# Mutating an antibody Fv against a cupredoxin family protein

The target was a cupredoxin family copper-binding protein from Alphaproteobacteria.

Target sequence: MAGADATAKIDNFTFEPATLTVKTGTTVTWINEDDIPHTVVATNKAFRSKALDTDDKFSFTFTTPGSYEYFCSLHPHMKATVVVQ

Starting Fv, numbered sequentially along each chain: VH: EVQLVESGGDLVKPGGSLKLSCAASGFTFSTYGLSWVRQTPDKRLEWVATIRLDNGKKYYPDTVKGRFTISRDNAKNTLYLQMSSLKSEDTAMYYCTRNVRPGGRSGPTIDYWGQGTSVTVSS VL: NIMMTQSPSSLAVSAGEKVTMNCKSSQSLLESYYNINLLAWYQQKPGQSPKLLIYWASTRASGVPDRFTGSGSGTDFTLTISSVQTEDLAVYYCHQNLMPTSRTFGGGTKLEIK

Predicted starting complex, target first:
């Protein structure tokens, strides 16, 4: 495996952790642990998942340093950030 | 013939502890989420604990958080509720419940309830 | 917490009559991706534990007679029994399970048969 891996969770209408800090080249995998579908959508359009039902996963590899705010398009109040260093 | 059979209900004093058991049969226990729901003497139904199938995560309402612990033993097909610091407000019939996601999708539902076991907290 | 309000608290009808009872939630129960309402109805006959009647607001559980119909969406839901039978004497509860930390029941509607 060439890059690092990190996991984010979706649970109780919340992304965990609210801020995830990773190195450039890290693949982040979101796992929906909630009872209903959610999405993972970057506000800057860098990534957009399909609907993720319970236990579904979405992965994205971050190759550019920066701060990536994202939200659930089904529940727009759900927000979080990936900080890539 | 799904069966959920609760046991361990008793009369206990305030501040006491009690462990409830729920013996399951007639289905593949390890593939279902499970909950405890209580019915108070005025017939209100109150959810008190859930253990999720997919990650084993446990959820409680504020009324019991820190005092109750849900657990499961898949080898014994048994669900447990450990209760401590019991209060008179905890007096109820306690039901073991099975949760299902119909069609394998979101939208969990309680599809079976056990017989119940009675807990009375009184001086 | 999502509050669930049922009405009426009780009613009495003759066998063969139509019965309607209501359940209202303090926030929407509609899951918009699948377009399903996370609302269930339970029947509790005297001396028995509750039994699943309807899930997703309008889908009958296995073995539930056609006379039971669930309807509604969002915050307002209805259980209808088209021709009440004597064995339908029970308390009926609505229940929502939208969030892992909010799993609430209505206060129940007691149905009596004259």
């Amino acid at each position: 495996m060439a890059g690092a891996d990190a996991t984010a969770k979706i649970d109780n209408f919340t992304f965990e952790p609210a801020t995830l800090t990773v190195k450039t080249g890290t693949t982040v995998t979101w796992i929906n642990e909630d009872d209903i579908p959610h999405t993972v959508v970057a506000t800057n359009k860098a990534f957009r998942s399909k609907a993720l039902d319970t236990d579904d996963k979405f992965s994205f590899t971050f190759t550019t340093p920066g701060s990536y705010e994202y939200f659930c398009s089904l529940h727009p109040h759900m927000k979080a950030t990936v900080v890539v260093q | 013939e799904v069966q959920l059979v609760e046991s361990g209900g008793d009369l206990v004093k305030p501040g006491g502890s009690l462990k409830l058991s729920c013996a399951a049969s007639g289905f593949t226990f390890s593939t279902y989420g499970l909950s405890w729901v209580r019915q108070t003497p005025d017939k209100r139904l109150e959810w008190v604990a859930t253990i999720r199938l997919d990650n084993g995560k446990k959820y409680y309402p504020d009324t019991v958080k820190g005092r109750f612990t849900i657990s499961r033993d898949n080898a014994k097909n048994t669900l447990y509720l450990q209760m401590s610091s019991l209060k008179s407000e905890d007096t109820a019939m306690y039901y073991c419940t099975r949760n299902v996601r119909p069609g394998g999708r979101s939208g969990p539902t309680i599809d079976y309830w056990g017989q119940g076991t009675s807990v009375t907290v009184s001086s | 917490n999502i509050m669930m309000t049922q009405s009426p608290s009780s009613l009495a009808v003759s066998a063969g009559e139509k019965v309607t009872m209501n359940c209202k939630s303090s926030q929407s129960l509609l899951e918009s991706y699948y377009n399903i309402n996370l609302l269930a109805w339970y029947q509790q006959k005297p001396g028995q534990s509750p039994k699943l009647l309807i899930y997703w607001a309008s889908t009958r559980a296995s073995g539930v007679p056609d006379r039971f119909t669930g309807s509604g969406s969002g915050t307002d839901f209805t259980l209808t029994i088209s021709s009440v039978q004597t064995e339908d004497l029970a308390v009926y509860y609505c229940h929502q399970n939208l969030m892992p930390t909010s799993r609430t029941f209505g206060g129940g509607t007691k149905l009596e048969i004259k």

Every structure and binding outcome here came from computation rather than experiment.

## Light p.Pro100Arg

The binder bearing light p.Pro100Arg was predicted to stick to the target better than the starting design. In CDR-L3, proline had rested against target Asn12 and Asp34. Arginine kept those contacts, formed salt bridges with target Asp11, Asp34 and Asp35, and hydrogen-bonded to target Asn12 and Glu33. Its positive charge probably suited this acidic patch. The variant became the running best.

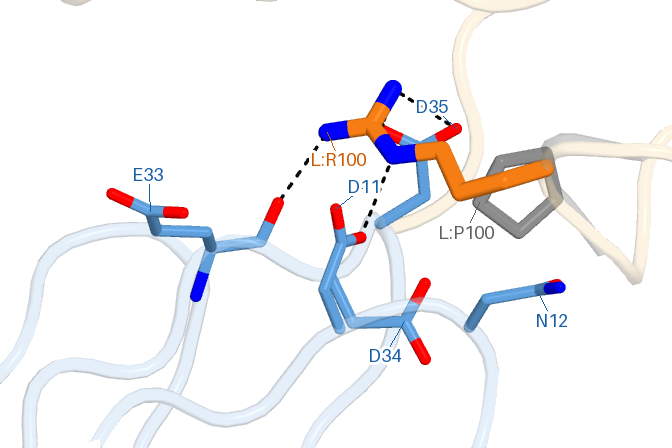
Light p.Pro100Arg (old side chain gray, new orange) with target Asp11, Asn12, Glu33, Asp34 and Asp35 (blue). Only one of the repeated predictions is pictured each time, with dashes for its possible hydrogen bonds; the text counts only contacts that most of the models share.

## Heavy p.Ser106Lys

Heavy p.Ser106Lys was tried; modelled binding dropped sharply. This CDR-H3 serine had lain against target Ile36 and Pro37, hydrogen-bonding to target Asp53 and the Asp35 backbone. Lysine made no lasting contact despite the nearby acids, suggesting that it was too long for the site.

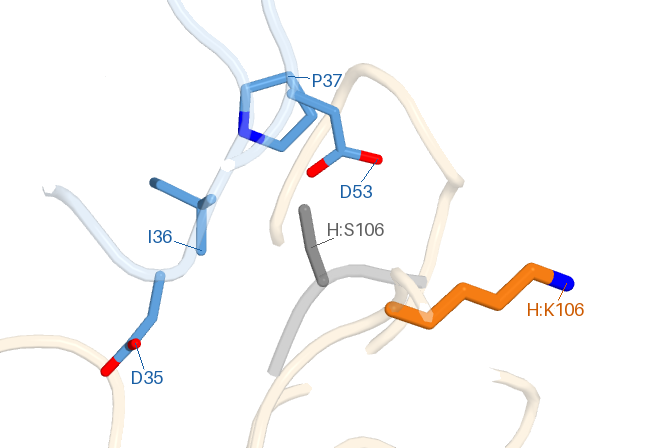
Heavy p.Ser106Lys with target Asp35, Ile36, Pro37 and Asp53.

## Heavy p.Ser106Asn, light p.Tyr33Phe and p.Thr101Glu

If heavy p.Ser106Asn, light p.Tyr33Phe and light p.Thr101Glu were made, the binder was expected to bind far worse than the running best. Alongside the serine's contacts, light Tyr33 had touched target Pro37 and Ala51, and light Thr101 had hydrogen-bonded to target Asn12. The variant could not be placed reliably, leaving its contacts and each mutation's share of the loss unknown.

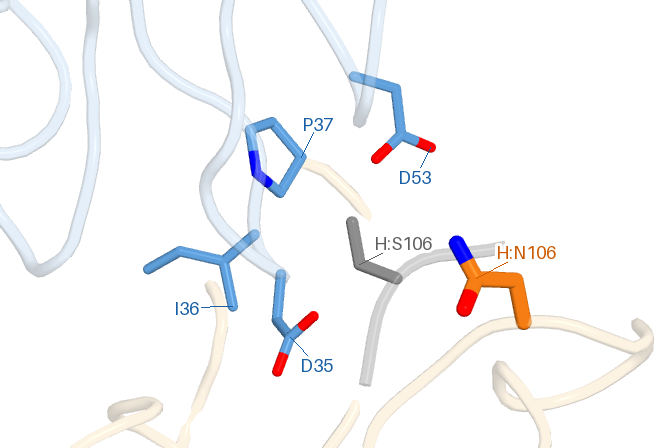
Heavy p.Ser106Asn, overlaid on the earlier pose, with target Asp35, Ile36, Pro37 and Asp53.

## Heavy p.Ser106Ile, light p.Glu31His and p.Ser32Gly

The binder bearing heavy p.Ser106Ile, light p.Glu31His and light p.Ser32Gly was predicted to stick far worse than the running best. In CDR-L1, Glu31 had leaned on target Ile36 and Pro37, while Ser32 had grazed target Leu74. No trustworthy arrangement emerged for the variant. Branched isoleucine may have crowded the serine's site, though its effect was not isolated.

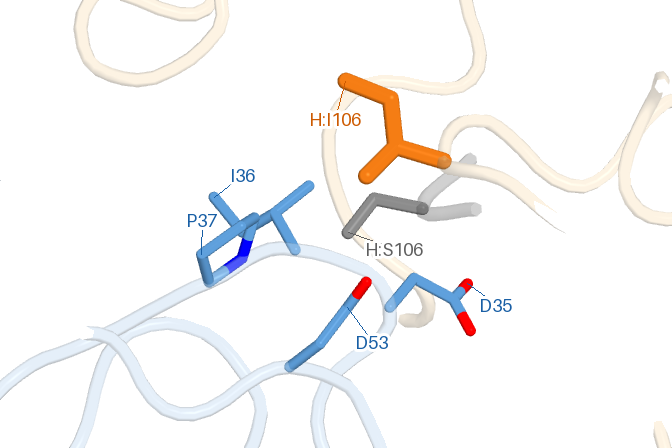
Heavy p.Ser106Ile, overlaid on the earlier pose, with target Asp35, Ile36, Pro37 and Asp53.

## Light p.Leu98Ile

Light p.Leu98Ile was tried; computed binding fell steeply. The CDR-L3 leucine had nestled against hydrophobic target Phe13 and Ile36. Isoleucine is similarly greasy but branches nearer the backbone, so shape may have mattered. The modelled complex was too uncertain to confirm this.

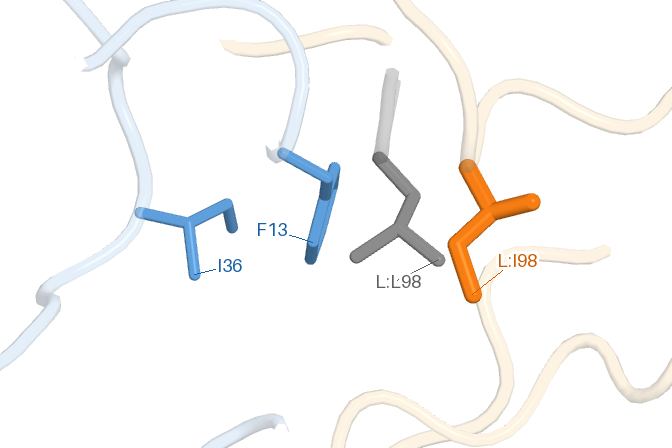
Light p.Leu98Ile with target Phe13 and Ile36.

## Heavy p.Asn55Leu and p.Pro108Lys, light p.Tyr33Arg

With heavy p.Asn55Leu, heavy p.Pro108Lys and light p.Tyr33Arg, the binder was expected to bind far worse. Heavy Asn55 had hydrogen-bonded to target Glu33, which a leucine side chain cannot do. Flexible, charged side chains replaced the rings of heavy Pro108, against target Asp35, and light Tyr33, against target Pro37 and Ala51. Any of these changes could have contributed, and the variant's placement remained unresolved.

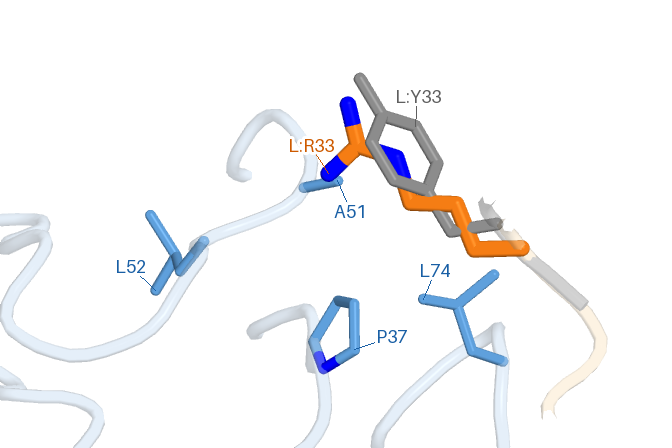
Light p.Tyr33Arg with target Pro37, Ala51, Leu52 and Leu74.

## Light p.Tyr34Asn, p.Met99Val and p.Thr101Trp

The binder bearing light p.Tyr34Asn, p.Met99Val and p.Thr101Trp was predicted to stick far worse than the running best. Light Tyr34 had covered target Pro37 and hydrogen-bonded to target Asp53, while light Met99 had touched target Phe13. Both became shorter, and a bulky ring replaced the threonine bonded to target Asn12. Without a dependable structure, the cause stayed unclear.

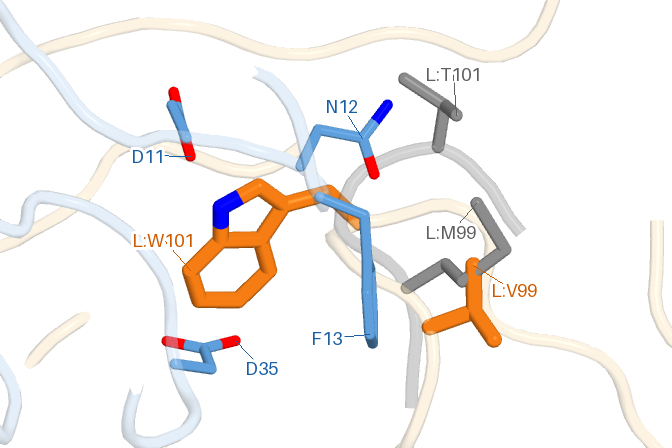
Light p.Thr101Trp and p.Met99Val, overlaid on the earlier pose, with target Asp11, Asn12, Phe13 and Asp35.

## Heavy p.Asp54Lys

Heavy p.Asp54Lys was tried; modelled binding rose. The CDR-H2 aspartate had sat near target Asp55, another negative charge. Lysine lay against that residue without a salt bridge, so relief of repulsion was a plausible explanation. Meanwhile, heavy Ser106 traded its earlier hydrogen bonds for one from its backbone to target Asp53. The mutation joined light Arg100 in the running best.

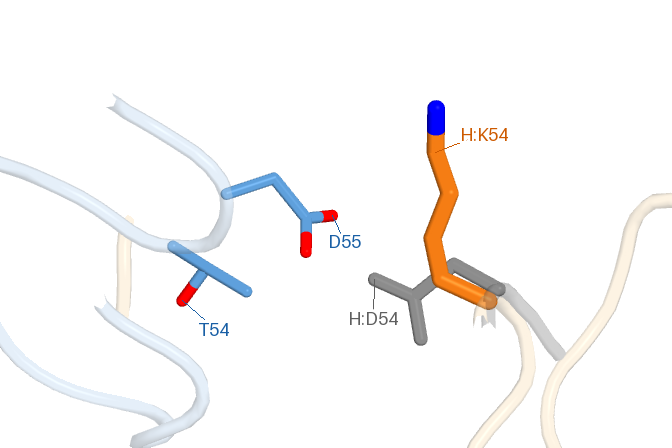
Heavy p.Asp54Lys with target Thr54 and Asp55.

## Heavy p.Arg101Asn

If heavy p.Arg101Asn was made, the binder was expected to bind far worse. In the running best, this CDR-H3 arginine formed a salt bridge with target Asp53. Short, neutral asparagine held no stable contact. Heavy Ser106 regained its earlier hydrogen bonds, but these apparently could not make up for the lost charge pair.

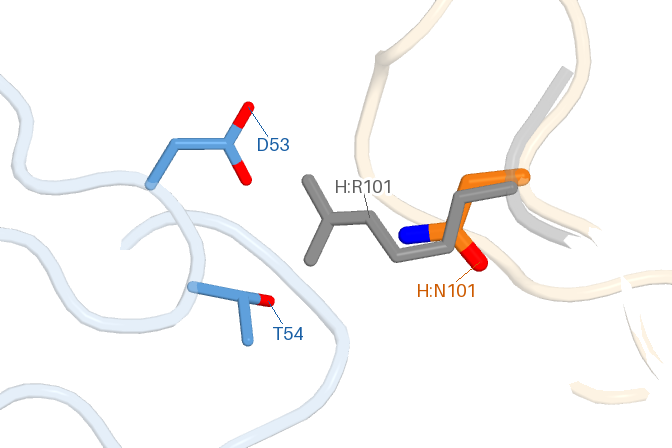
Heavy p.Arg101Asn with target Asp53 and Thr54.

## Heavy p.Gly107Ser

The binder bearing heavy p.Gly107Ser was predicted to stick about as well as the running best. Serine preserved this CDR-H3 position's backbone-to-backbone hydrogen bond with target Asp35 and added packing there. Neighbouring heavy Ser106, however, lost touch with target Ile36 and Pro37, so gains and losses may have cancelled. The running best stayed unchanged.

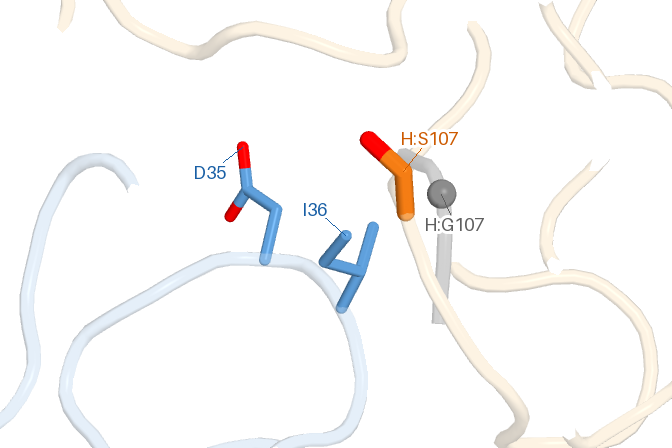
Heavy p.Gly107Ser with target Asp35 and Ile36.

## Heavy p.Pro102Phe and p.Gly107Ser, light p.Arg100Val

Heavy p.Pro102Phe, heavy p.Gly107Ser and light p.Arg100Val were tried together; computed binding rose. Neither residue at heavy position 102 consistently touched the target, and heavy Ser107 retained the backbone bond to target Asp35. Light Val100 gave up arginine's salt bridges and hydrogen bonds, settling against target Asn12 and Asp35.

Elsewhere, salt bridges appeared between heavy Arg52 and target Asp35, and between heavy Lys57 and target Glu33, perhaps compensating. No mutation could be credited alone, and all three entered the running best.

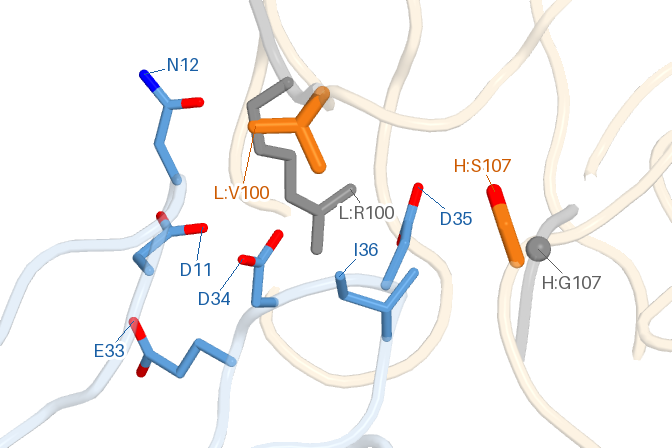
Light p.Arg100Val and heavy p.Gly107Ser with target Asp11, Asn12 and Glu33 through Ile36.

## Heavy p.Ser107Gly

If heavy p.Ser107Gly was made, the binder was expected to bind far worse. The restored glycine lost the backbone bond to target Asp35, and heavy Arg101 and Ser106 lost their bonds to target Asp53. Glycine had served equally well earlier, so the less flexible serine may have become necessary to steady the loop once heavy Phe102 and light Val100 were present.

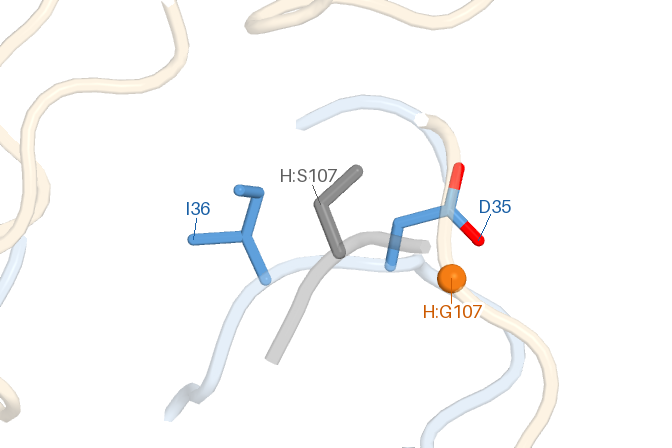
Heavy p.Ser107Gly with target Asp35 and Ile36.

## Heavy p.Lys54Asp and p.Ser107Ala, light p.Thr101Glu

The binder bearing heavy p.Lys54Asp, heavy p.Ser107Ala and light p.Thr101Glu was predicted to stick far worse than the running best. Alanine kept the backbone bond to target Asp35. However, heavy Asp54 again faced the like charge of target Asp55, and light Glu101 touched target Asn12 without threonine's hydrogen bond. The added acids were plausible causes, though neither was isolated here.

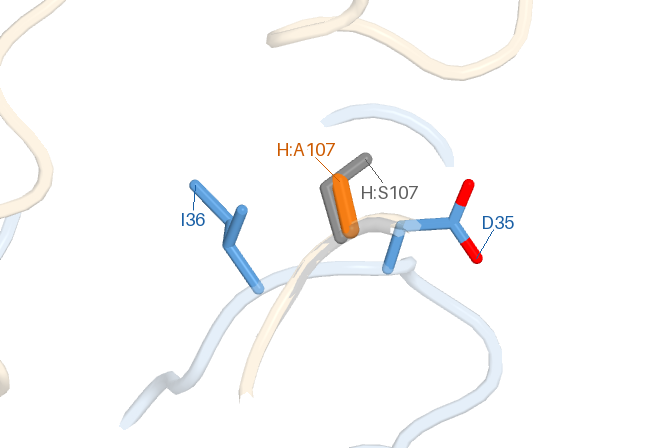
Heavy p.Ser107Ala with target Asp35 and Ile36.

## Light p.Arg103Tyr

Light p.Arg103Tyr was tried; modelled binding dropped sharply. The CDR-L3 arginine had formed a salt bridge with target Asp35, which neutral tyrosine only brushed. Heavy Ser106 and Ser107 also lost their backbone bonds to the target, suggesting that the charge pair helped position CDR-H3.

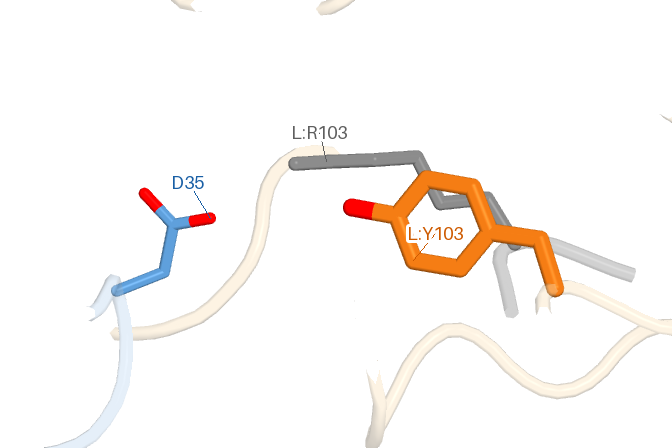
Light p.Arg103Tyr with target Asp35.

## Light p.Tyr33Phe, p.Leu38Phe and p.Arg103His

With light p.Tyr33Phe, p.Leu38Phe and p.Arg103His, the binder was expected to bind far worse. Light Phe33 preserved tyrosine's packing with target Pro37, Ala51 and Leu74, and light Phe38 met target Ile36 more fully than leucine had. Light His103 lost the salt bridge to target Asp35, and the same CDR-H3 backbone bonds disappeared. The resemblance to the previous variant implicated the loss of arginine without proving it.

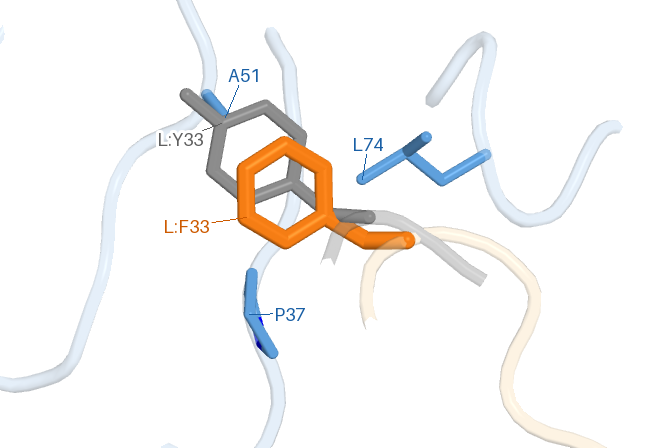
Light p.Tyr33Phe with target Pro37, Ala51 and Leu74.

## The overall best and what this target wanted

The best design carried heavy p.Asp54Lys, p.Pro102Phe and p.Gly107Ser, plus light p.Pro100Val. It was predicted to bind far better than the start, with moderate confidence in its interface.

Final sequence: VH: EVQLVESGGDLVKPGGSLKLSCAASGFTFSTYGLSWVRQTPDKRLEWVATIRLKNGKKYYPDTVKGRFTISRDNAKNTLYLQMSSLKSEDTAMYYCTRNVRFGGRSSPTIDYWGQGTSVTVSS VL: NIMMTQSPSSLAVSAGEKVTMNCKSSQSLLESYYNINLLAWYQQKPGQSPKLLIYWASTRASGVPDRFTGSGSGTDFTLTISSVQTEDLAVYYCHQNLMVTSRTFGGGTKLEIK

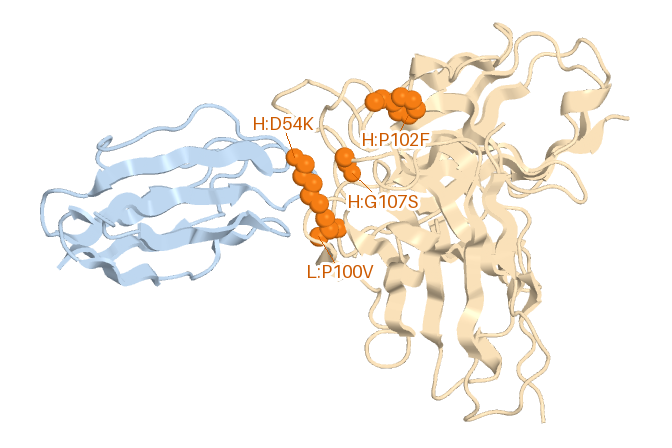
The final complex, with the target pale blue, the binder pale orange and side chains differing from the start as orange spheres.

The predictions favored positive side chains facing the target's acids, most clearly light Arg103 at target Asp35 and heavy Arg101 at target Asp53. Heavy Arg52 and Lys57, never mutated, also formed salt bridges, and lysine outperformed aspartate at heavy position 54. Charge was not required everywhere: light position 100 accepted valine alongside other mutations.

They also favored small serines at heavy positions 106 and 107, whose backbones bonded to target Asp53 and Asp35, and leucine at light position 98 against target Phe13 and Ile36. Light Tyr33 and Tyr34 supplied aromatic packing on target Pro37, and light Thr101 a hydrogen bond to target Asn12, though these were only varied in combination.

The predictions argued against enlarging heavy Ser106, swapping light Leu98 for isoleucine, removing heavy Arg101 or light Arg103, placing an acid beside target Asp55, or restoring heavy Gly107 in the final design.